# Side-chain swaps in a minibinder against a phage protein

The surface that the binder covered on its target, a phage protein, had two parts: the exposed edge of a β-strand and a neighbouring helix bearing leucines among charged residues. The 65-residue binder paired its first strand with that edge and laid its second helix against the target's helix.

Target sequence: MTLLEIKNHLEALNQIAFQLPNGNLVPSHFHVTEVGKIDKNFIDCGGTVRTESVVNFQLWEANDYDHRLHPEKLVSIIELSQRLLKLDENLDIEVEYQDETIQKYNLDINNGVFQLTSKFTDCLAKDNCGIPQEKPKKNLNQLTQPANTCTPNSGCC

Starting binder: GRERFFFFTNSLVYRDRDGNETRFEPGPGETFIERLRFVLEQNPEFTAAERDEVVAAAERAFARQ

Predicted complex (target, then binder):
Amino acid sequence: MTLLEIKNHLEALNQIAFQLPNGNLVPSHFHVTEVGKIDKNFIDCGGTVRTESVVNFQLWEANDYDHRLHPEKLVSIIELSQRLLKLDENLDIEVEYQDETIQKYNLDINNGVFQLTSKFTDCLAKDNCGIPQEKPKKNLNQLTQPANTCTPNSGCC
Amino acid sequence: GRERFFFFTNSLVYRDRDGNETRFEPGPGETFIERLRFVLEQNPEFTAAERDEVVAAAERAFARQ
């Protein structure tokens, strides 16, 4: 979901709700504590250098249980942020929120409720196209070789 | 780089990619909007037109309506 798209959705809403992947809602007294631009420079699993930019929203709740963020207020925060940070409206949105641990989410919408979706993907670039993260302290110093995949991370068992 | 803002109900903080913070907290007898305009005037990255647009957006964001 882009910055332009969330503004369009917010104009049609009378309340804001974010739903976590487990189905629970972010508490209704949440704040948007941060709006930022993140420029990501990385190398993908094919060795290609990539540059991506996203708008990051940080959500957080405190002990002000009566607080409510209304859609028109979030639109105004977004518009201020666009001008202060000189944001392109076509940038995608990333949402950061701490439930048990701090996690980052993609943003979608379903039936007027914003959906926080996992950013974790299979075959991450660091995997050399195939090995999940099963090898962190793999076998310490045991001889039990994990019987490397017959091709490096190409889906060979 | 990354740039970040912090929004709280009663304050605005700008944080640059080096972690330096600029706070838009008004001084005695100063409005938040007056403080914001003054801080933006010190920043060479903003033209006069860009400062006016930011101030107009801030007036909408911190309006009581």

All structures and outcomes described here were computed, and none was tested experimentally. Each round was compared with the parent, the best design up to that point. Swaps always refer to binder residues.

## Round 1: R4K, F6N, V54Y

R4 formed a salt bridge with the target's E34, against which F6 also rested, while V54 touched target R83 and L84. The variant ranked far worse and could not be placed with confidence. Lost packing on the strand or crowding by tyrosine may have been responsible.

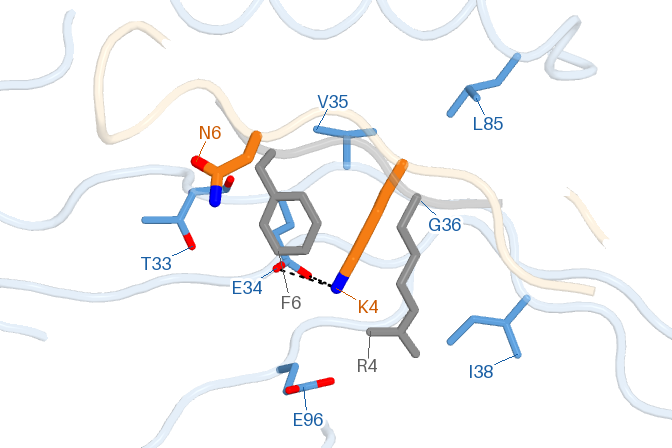
R4K and F6N near target T33, E34 and V35, with old side chains gray, new ones orange and target residues blue. Each close-up shows one of several predicted models, with close polar atoms joined by dashes; the text goes by what most predictions agree on, which may be fewer bonds.

## Round 2: F5P, E50P, A61M

F5 made a backbone hydrogen bond with target V35 and touched L84 and L85; E50 paired with K86; A61 met K73, S76 and L80. Predicted binding was much weaker, with no reliable pose. Proline lacks an amide hydrogen, so it probably disturbed the strand pairing, the helix or both.

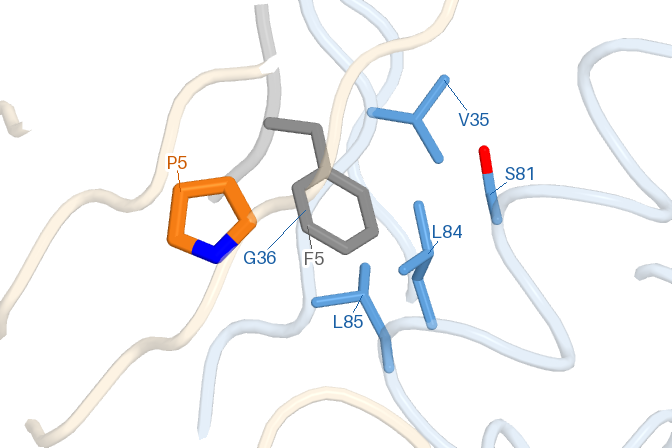
F5P, overlaid on the parent's pose, near target V35, L84 and L85.

## Round 3: R4N, F8H, V54M

R4 held its salt bridge to target E34, F8 grazed T33, and V54 lay against R83 and L84. A large predicted loss followed, leaving the pose uncertain. Asparagine cannot form a salt bridge, although the other swaps may have contributed.

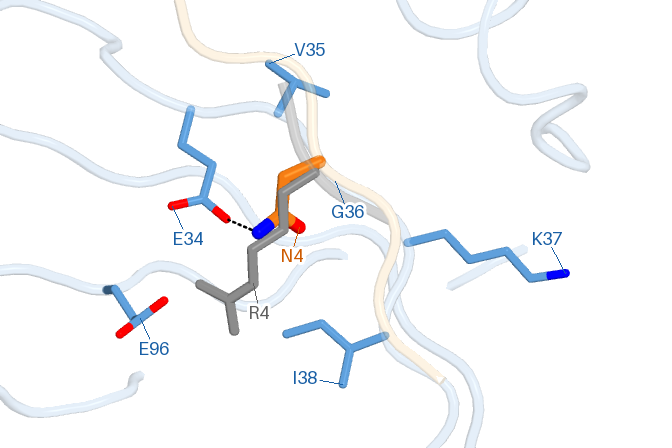
R4N near target E34, G36 and E96.

## Round 4: R2K, E3R, R4M

Along the target's strand, R2 touched I38, E3 bonded to the K37 backbone, and R4 paired with E34. The modelled interface deteriorated severely and no dependable pose emerged. Removing the charge opposite E34 while adding a positive one near K37 was plausibly unfavorable.

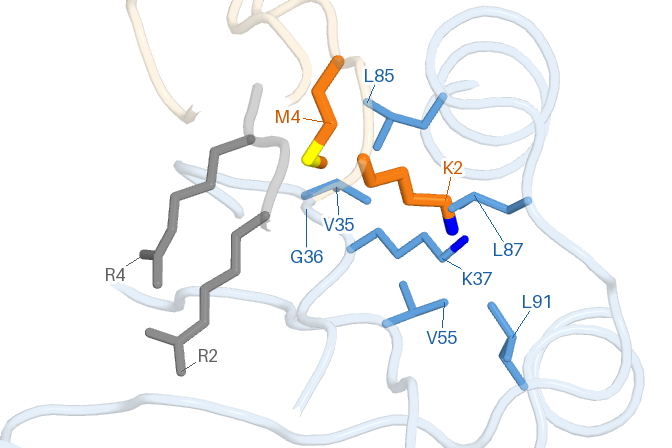
R4M and R2K, overlaid on the parent's pose, near target V35, G36 and K37.

## Round 5: F5W, L12Y, E53D

F5 rested on the target's L84 and L85, while L12 and E53 only brushed L84 and R83, respectively. The ranking was essentially unchanged, and the parent stayed. W5 kept the backbone bond to V35 without the leucine contacts, Y12 made no lasting contact, and D53 remained marginal. The packing of F5 therefore seemed dispensable.

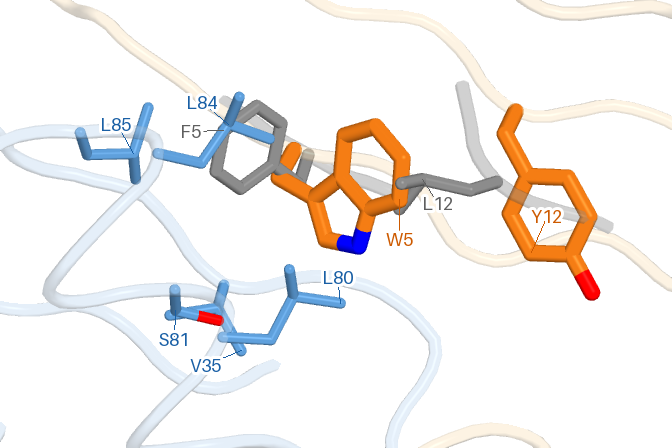
F5W and L12Y near target V35, L84 and L85.

## Round 6: E3D, Y14H, F62N

E3 bonded to the target's K37 backbone and, like Y14, touched L85; F62 skimmed K73 and L80. This design ranked much worse and lacked a trustworthy pose. Smaller, more polar replacements for the two aromatics may have uncovered L85 or loosened the binder's fold.

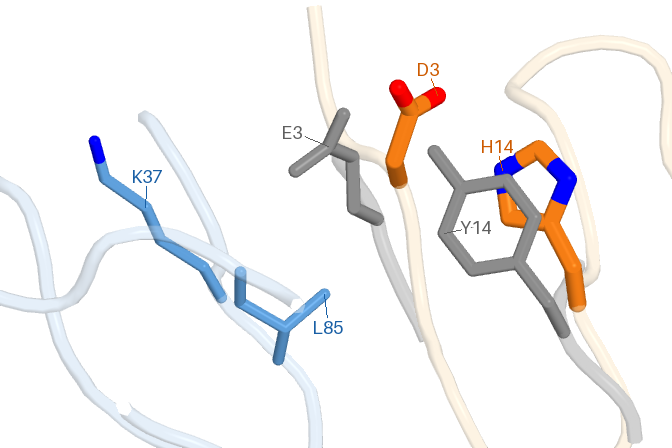
E3D and Y14H near target K37 and L85.

## Round 7: F7R, E45D, V54N

F7 bonded to the target's T33 backbone and nestled among V35, I77 and L80. E45 hydrogen-bonded to K86 through backbone, and V54 touched R83 and L84. Predicted binding became far weaker, without a convincing pose. A charge in the hydrophobic site of F7 was a likely cause, though not an isolated one.

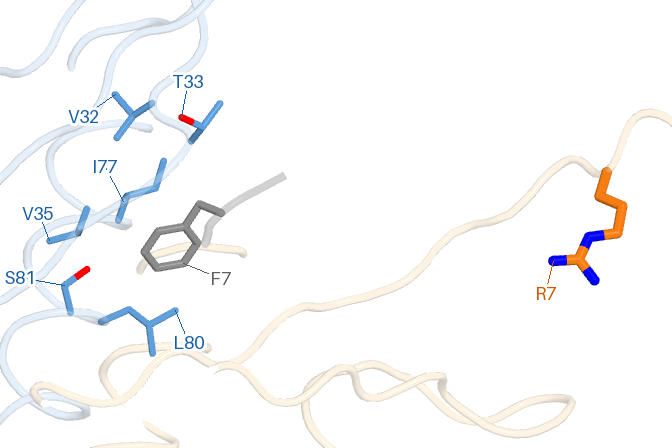
F7R, overlaid on the parent's pose, near target V35, I77 and L80.

## Round 8: R2E, V54T, R64L

R2 lay on target I38 and V54 on R83 and L84, whereas R64 had no persistent contact. The modelled interface improved, and this variant became the parent. E2 and T54 preserved the old contacts, while L64 packed against E72 and K73 and made a backbone hydrogen bond to K73. Binder R4 additionally reached G36, N56 and E96, though R60 lost its salt bridge to target E79. Wider coverage of the helix and better anchoring of R4 could each explain the gain.

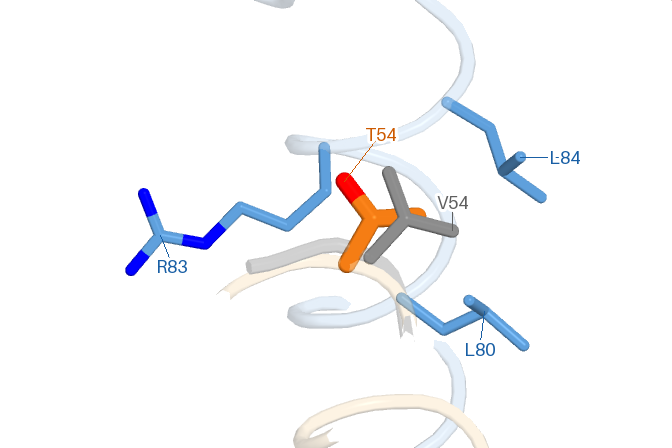
V54T near target L80, R83 and L84.

## Round 9: F7M, F46R, E53R

F7 touched the target's I77 and L80, F46 covered L84 and K86, and E53 now formed a salt bridge with R83. The predicted loss was large, and the pose unresolved. Besides losing two aromatic rings, the binder presented arginines to R83 and K86, which probably repelled them.

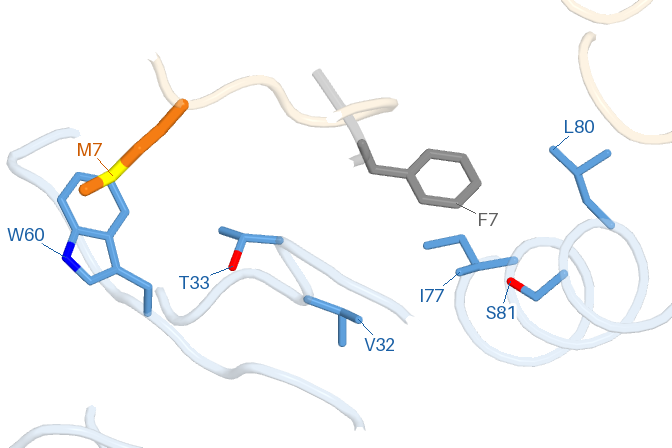
F7M, overlaid on the parent's pose, near target T33, I77 and L80.

## Round 10: E3S, E45N, L64F

E3 bonded to the backbone of target K37, E45 to K86, and L64 engaged E72 and K73. The variant ranked worse. N45 kept its bond, but S3 merely grazed G36, and F64 packed without the hydrogen bond to K73. Binder R4 also lost target N56 and E96, suggesting a looser hold on the strand.

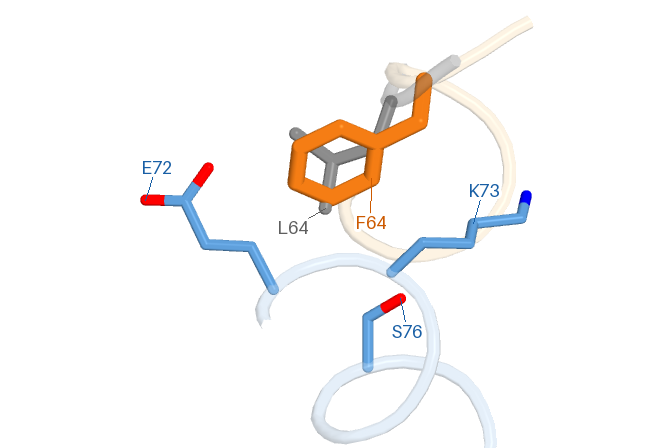
L64F near target E72, K73 and S76.

## Round 11: F5A, T9S, F24Y

F5 bonded to target V35 and touched L85, while neither T9 nor F24 held a contact. Predicted binding was stronger, so all three swaps were carried forward. A5 retained the backbone bond, S9 stayed free, and Y24 brushed L84. Binder F7 gained packing on T33, L12 settled on L84, and R60 regained E79. As with tryptophan and proline earlier, the result suggested that position 5 mattered chiefly for its backbone.

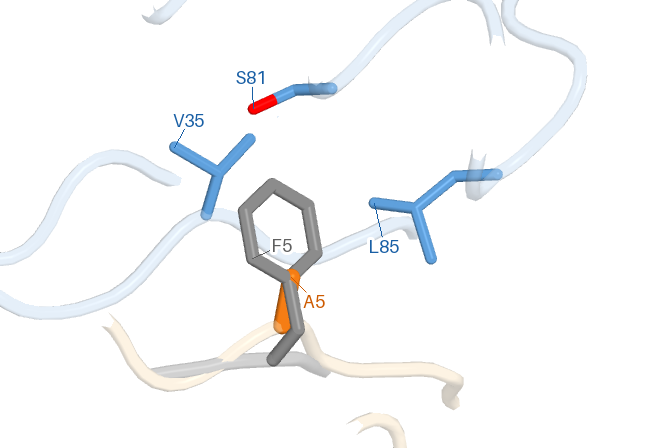
F5A near target V35, S81 and L85.

## Round 12: E45D

E45 by now scarcely reached the target's K86. Shortening it left the ranking about level, and the parent was retained. D45 was equally peripheral, so side-chain length here apparently mattered little.

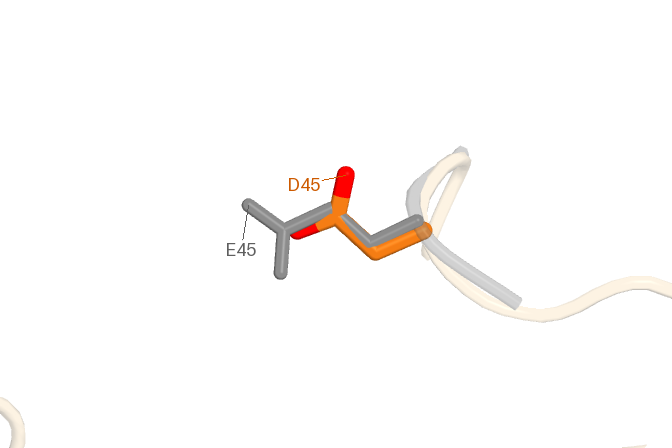
E45D, with no target residue close enough to be drawn.

## Round 13: G1N, F7Q, L64H

G1 bonded to the target's D39 backbone, F7 lay among T33, V35, I77 and L80, and L64 rested on E72 and K73. The modelled interface deteriorated sharply. N1 and Q7 both lost their backbone bonds, Q7 touched E34 instead of the hydrophobic site, and H64 only skimmed K73. The strand pairing appeared to fray at both ends.

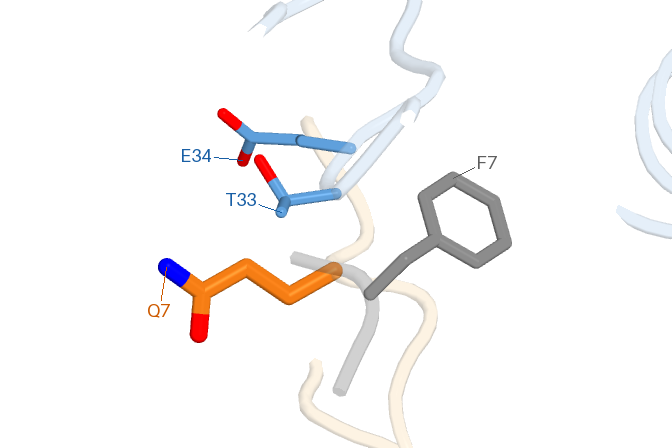
F7Q near target T33 and E34, with the parent binder overlaid on the new pose.

## Round 14: A61L

A61 touched target S76 and made a backbone hydrogen bond to K73. This single swap brought a predicted gain and gave the new parent. L61 packed against K73, S76 and I77, presumably filling space that alanine had left empty, which outweighed the missing hydrogen bond.

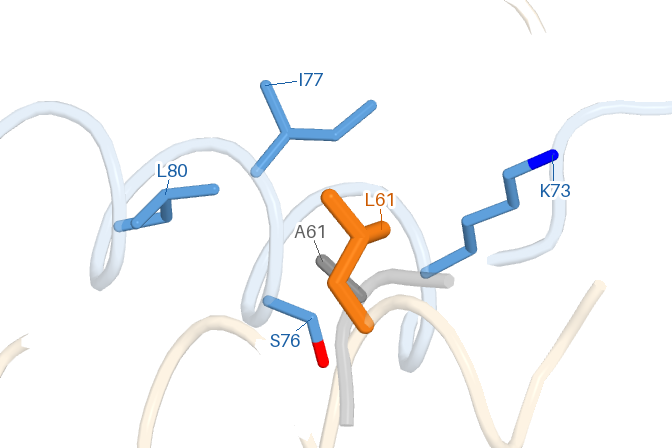
A61L near target K73, S76, I77 and L80.

## Round 15: E2R, F7M, E53L

E2 rested on target I38, F7 occupied its site between strand and helix, and E53 grazed R83. Predicted binding was far weaker. R2 kept I38 and L53 packed on R83, but M7 lost the backbone bond and only brushed T33 and E34. Binder R17 also lost its salt bridge to target D39. Hydrophobicity alone seemed insufficient at position 7.

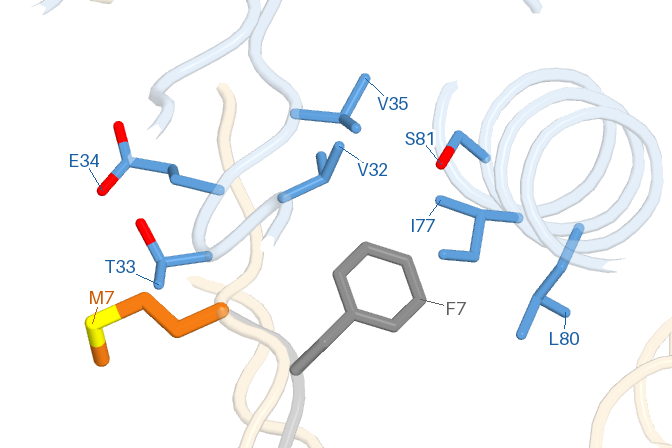
F7M near target T33, V35, I77 and L80.

## Round 16: L12F, T54I

Both L12 and T54 touched the target's L84, and T54 also met R83. The design ranked far worse. The binder shifted, leaving F12 without a stable contact and I54 just reaching L84. The added bulk probably did not fit around that leucine.

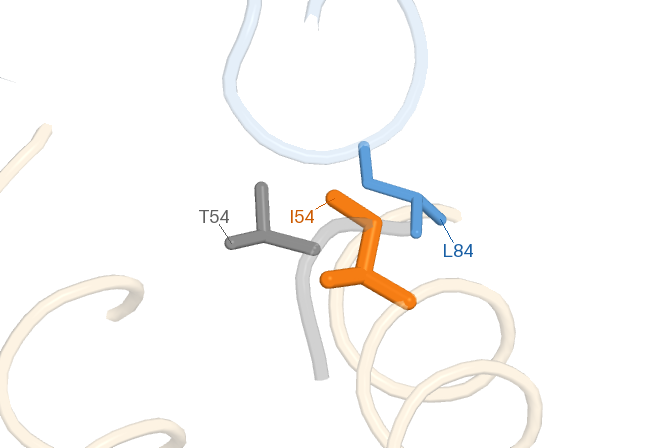
T54I near target L84, with the parent binder overlaid on the new pose.

## Round 17: L12V, F46Y

L12 lay against target L84 and F46 against K86. The modelled interface improved, and both swaps were adopted. Y46 kept K86 and added a hydrogen bond to the R83 backbone, plausibly through its hydroxyl. V12 and T54 drew back from L84 as binder Y24 packed onto it. Either the new bond or this repacking may have supplied the gain.

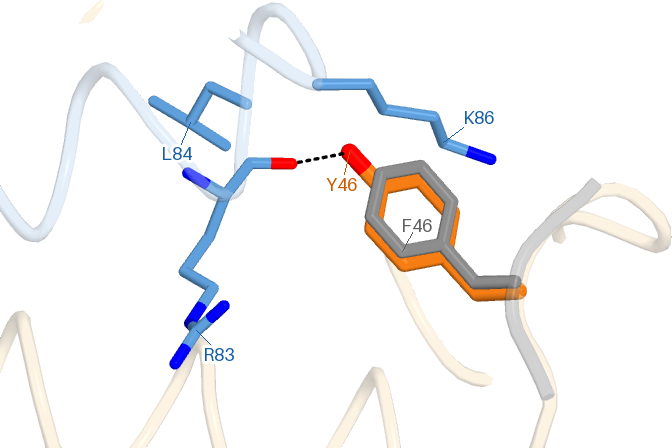
F46Y near target R83, L84 and K86.

## Round 18: G1R, F7Q, R60K

G1 paired with the target's D39 backbone, F7 sat among T33, V35, I77 and L80, and R60 formed a salt bridge with E79. The outcome was a large predicted loss. R1 and K60 gave up those bonds. Q7 kept its backbone bond to T33, touched I77 and hydrogen-bonded to S81, but left V35 and L80. A polar bond apparently could not compensate for these combined losses.

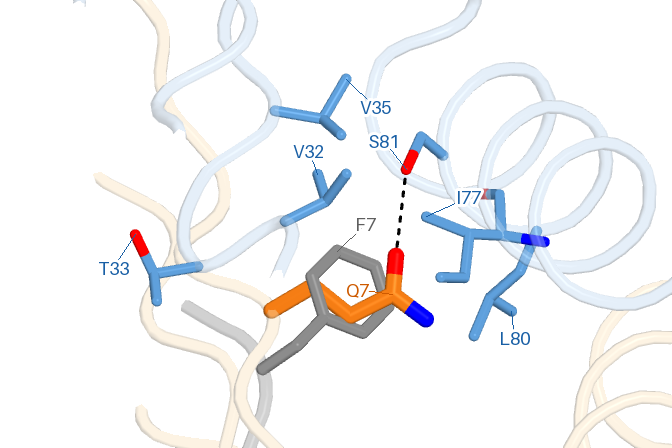
F7Q near target V35, I77, L80 and S81.

## The design carrying R2E, F5A, T9S, L12V, F24Y, F46Y, V54T, A61L and R64L

The design from round 17 was the best overall, ranking far better than the start with a confidently modelled interface.

Final binder: GEERAFFFSNSVVYRDRDGNETRYEPGPGETFIERLRFVLEQNPEYTAAERDETVAAAERLFALQ

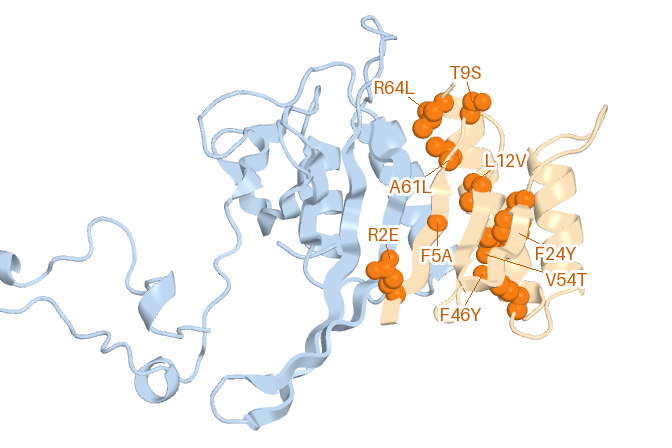
The final complex, with the target pale blue, the binder pale orange and side chains that differ from the start as orange spheres.

## What the target wants from a binder

The predictions favored an intact strand pairing, with binder positions 1, 3, 5 and 7 bonded to the backbones of target D39, K37, V35 and T33. Alanine sufficed at position 5. Position 7 appeared to need phenylalanine against V35, I77 and L80, and position 4 arginine for E34 and N56. Every variant replacing either ranked far worse, although each carried other swaps too.

On the target's helix, the favored design placed leucines at 61 and 64 over the stretch from E72 to I77, with A61L the only gain isolated to one swap. It also had alanines at 57 and 58 against L80, arginine at 60 for E79, and tyrosines at 14, 24 and 46 for L85, L84 and the R83 backbone, respectively.

The predictions argued against proline in the paired strand, polar or flexible side chains at 7, positive charge facing R83 and K86, and anything larger than valine or threonine at 54.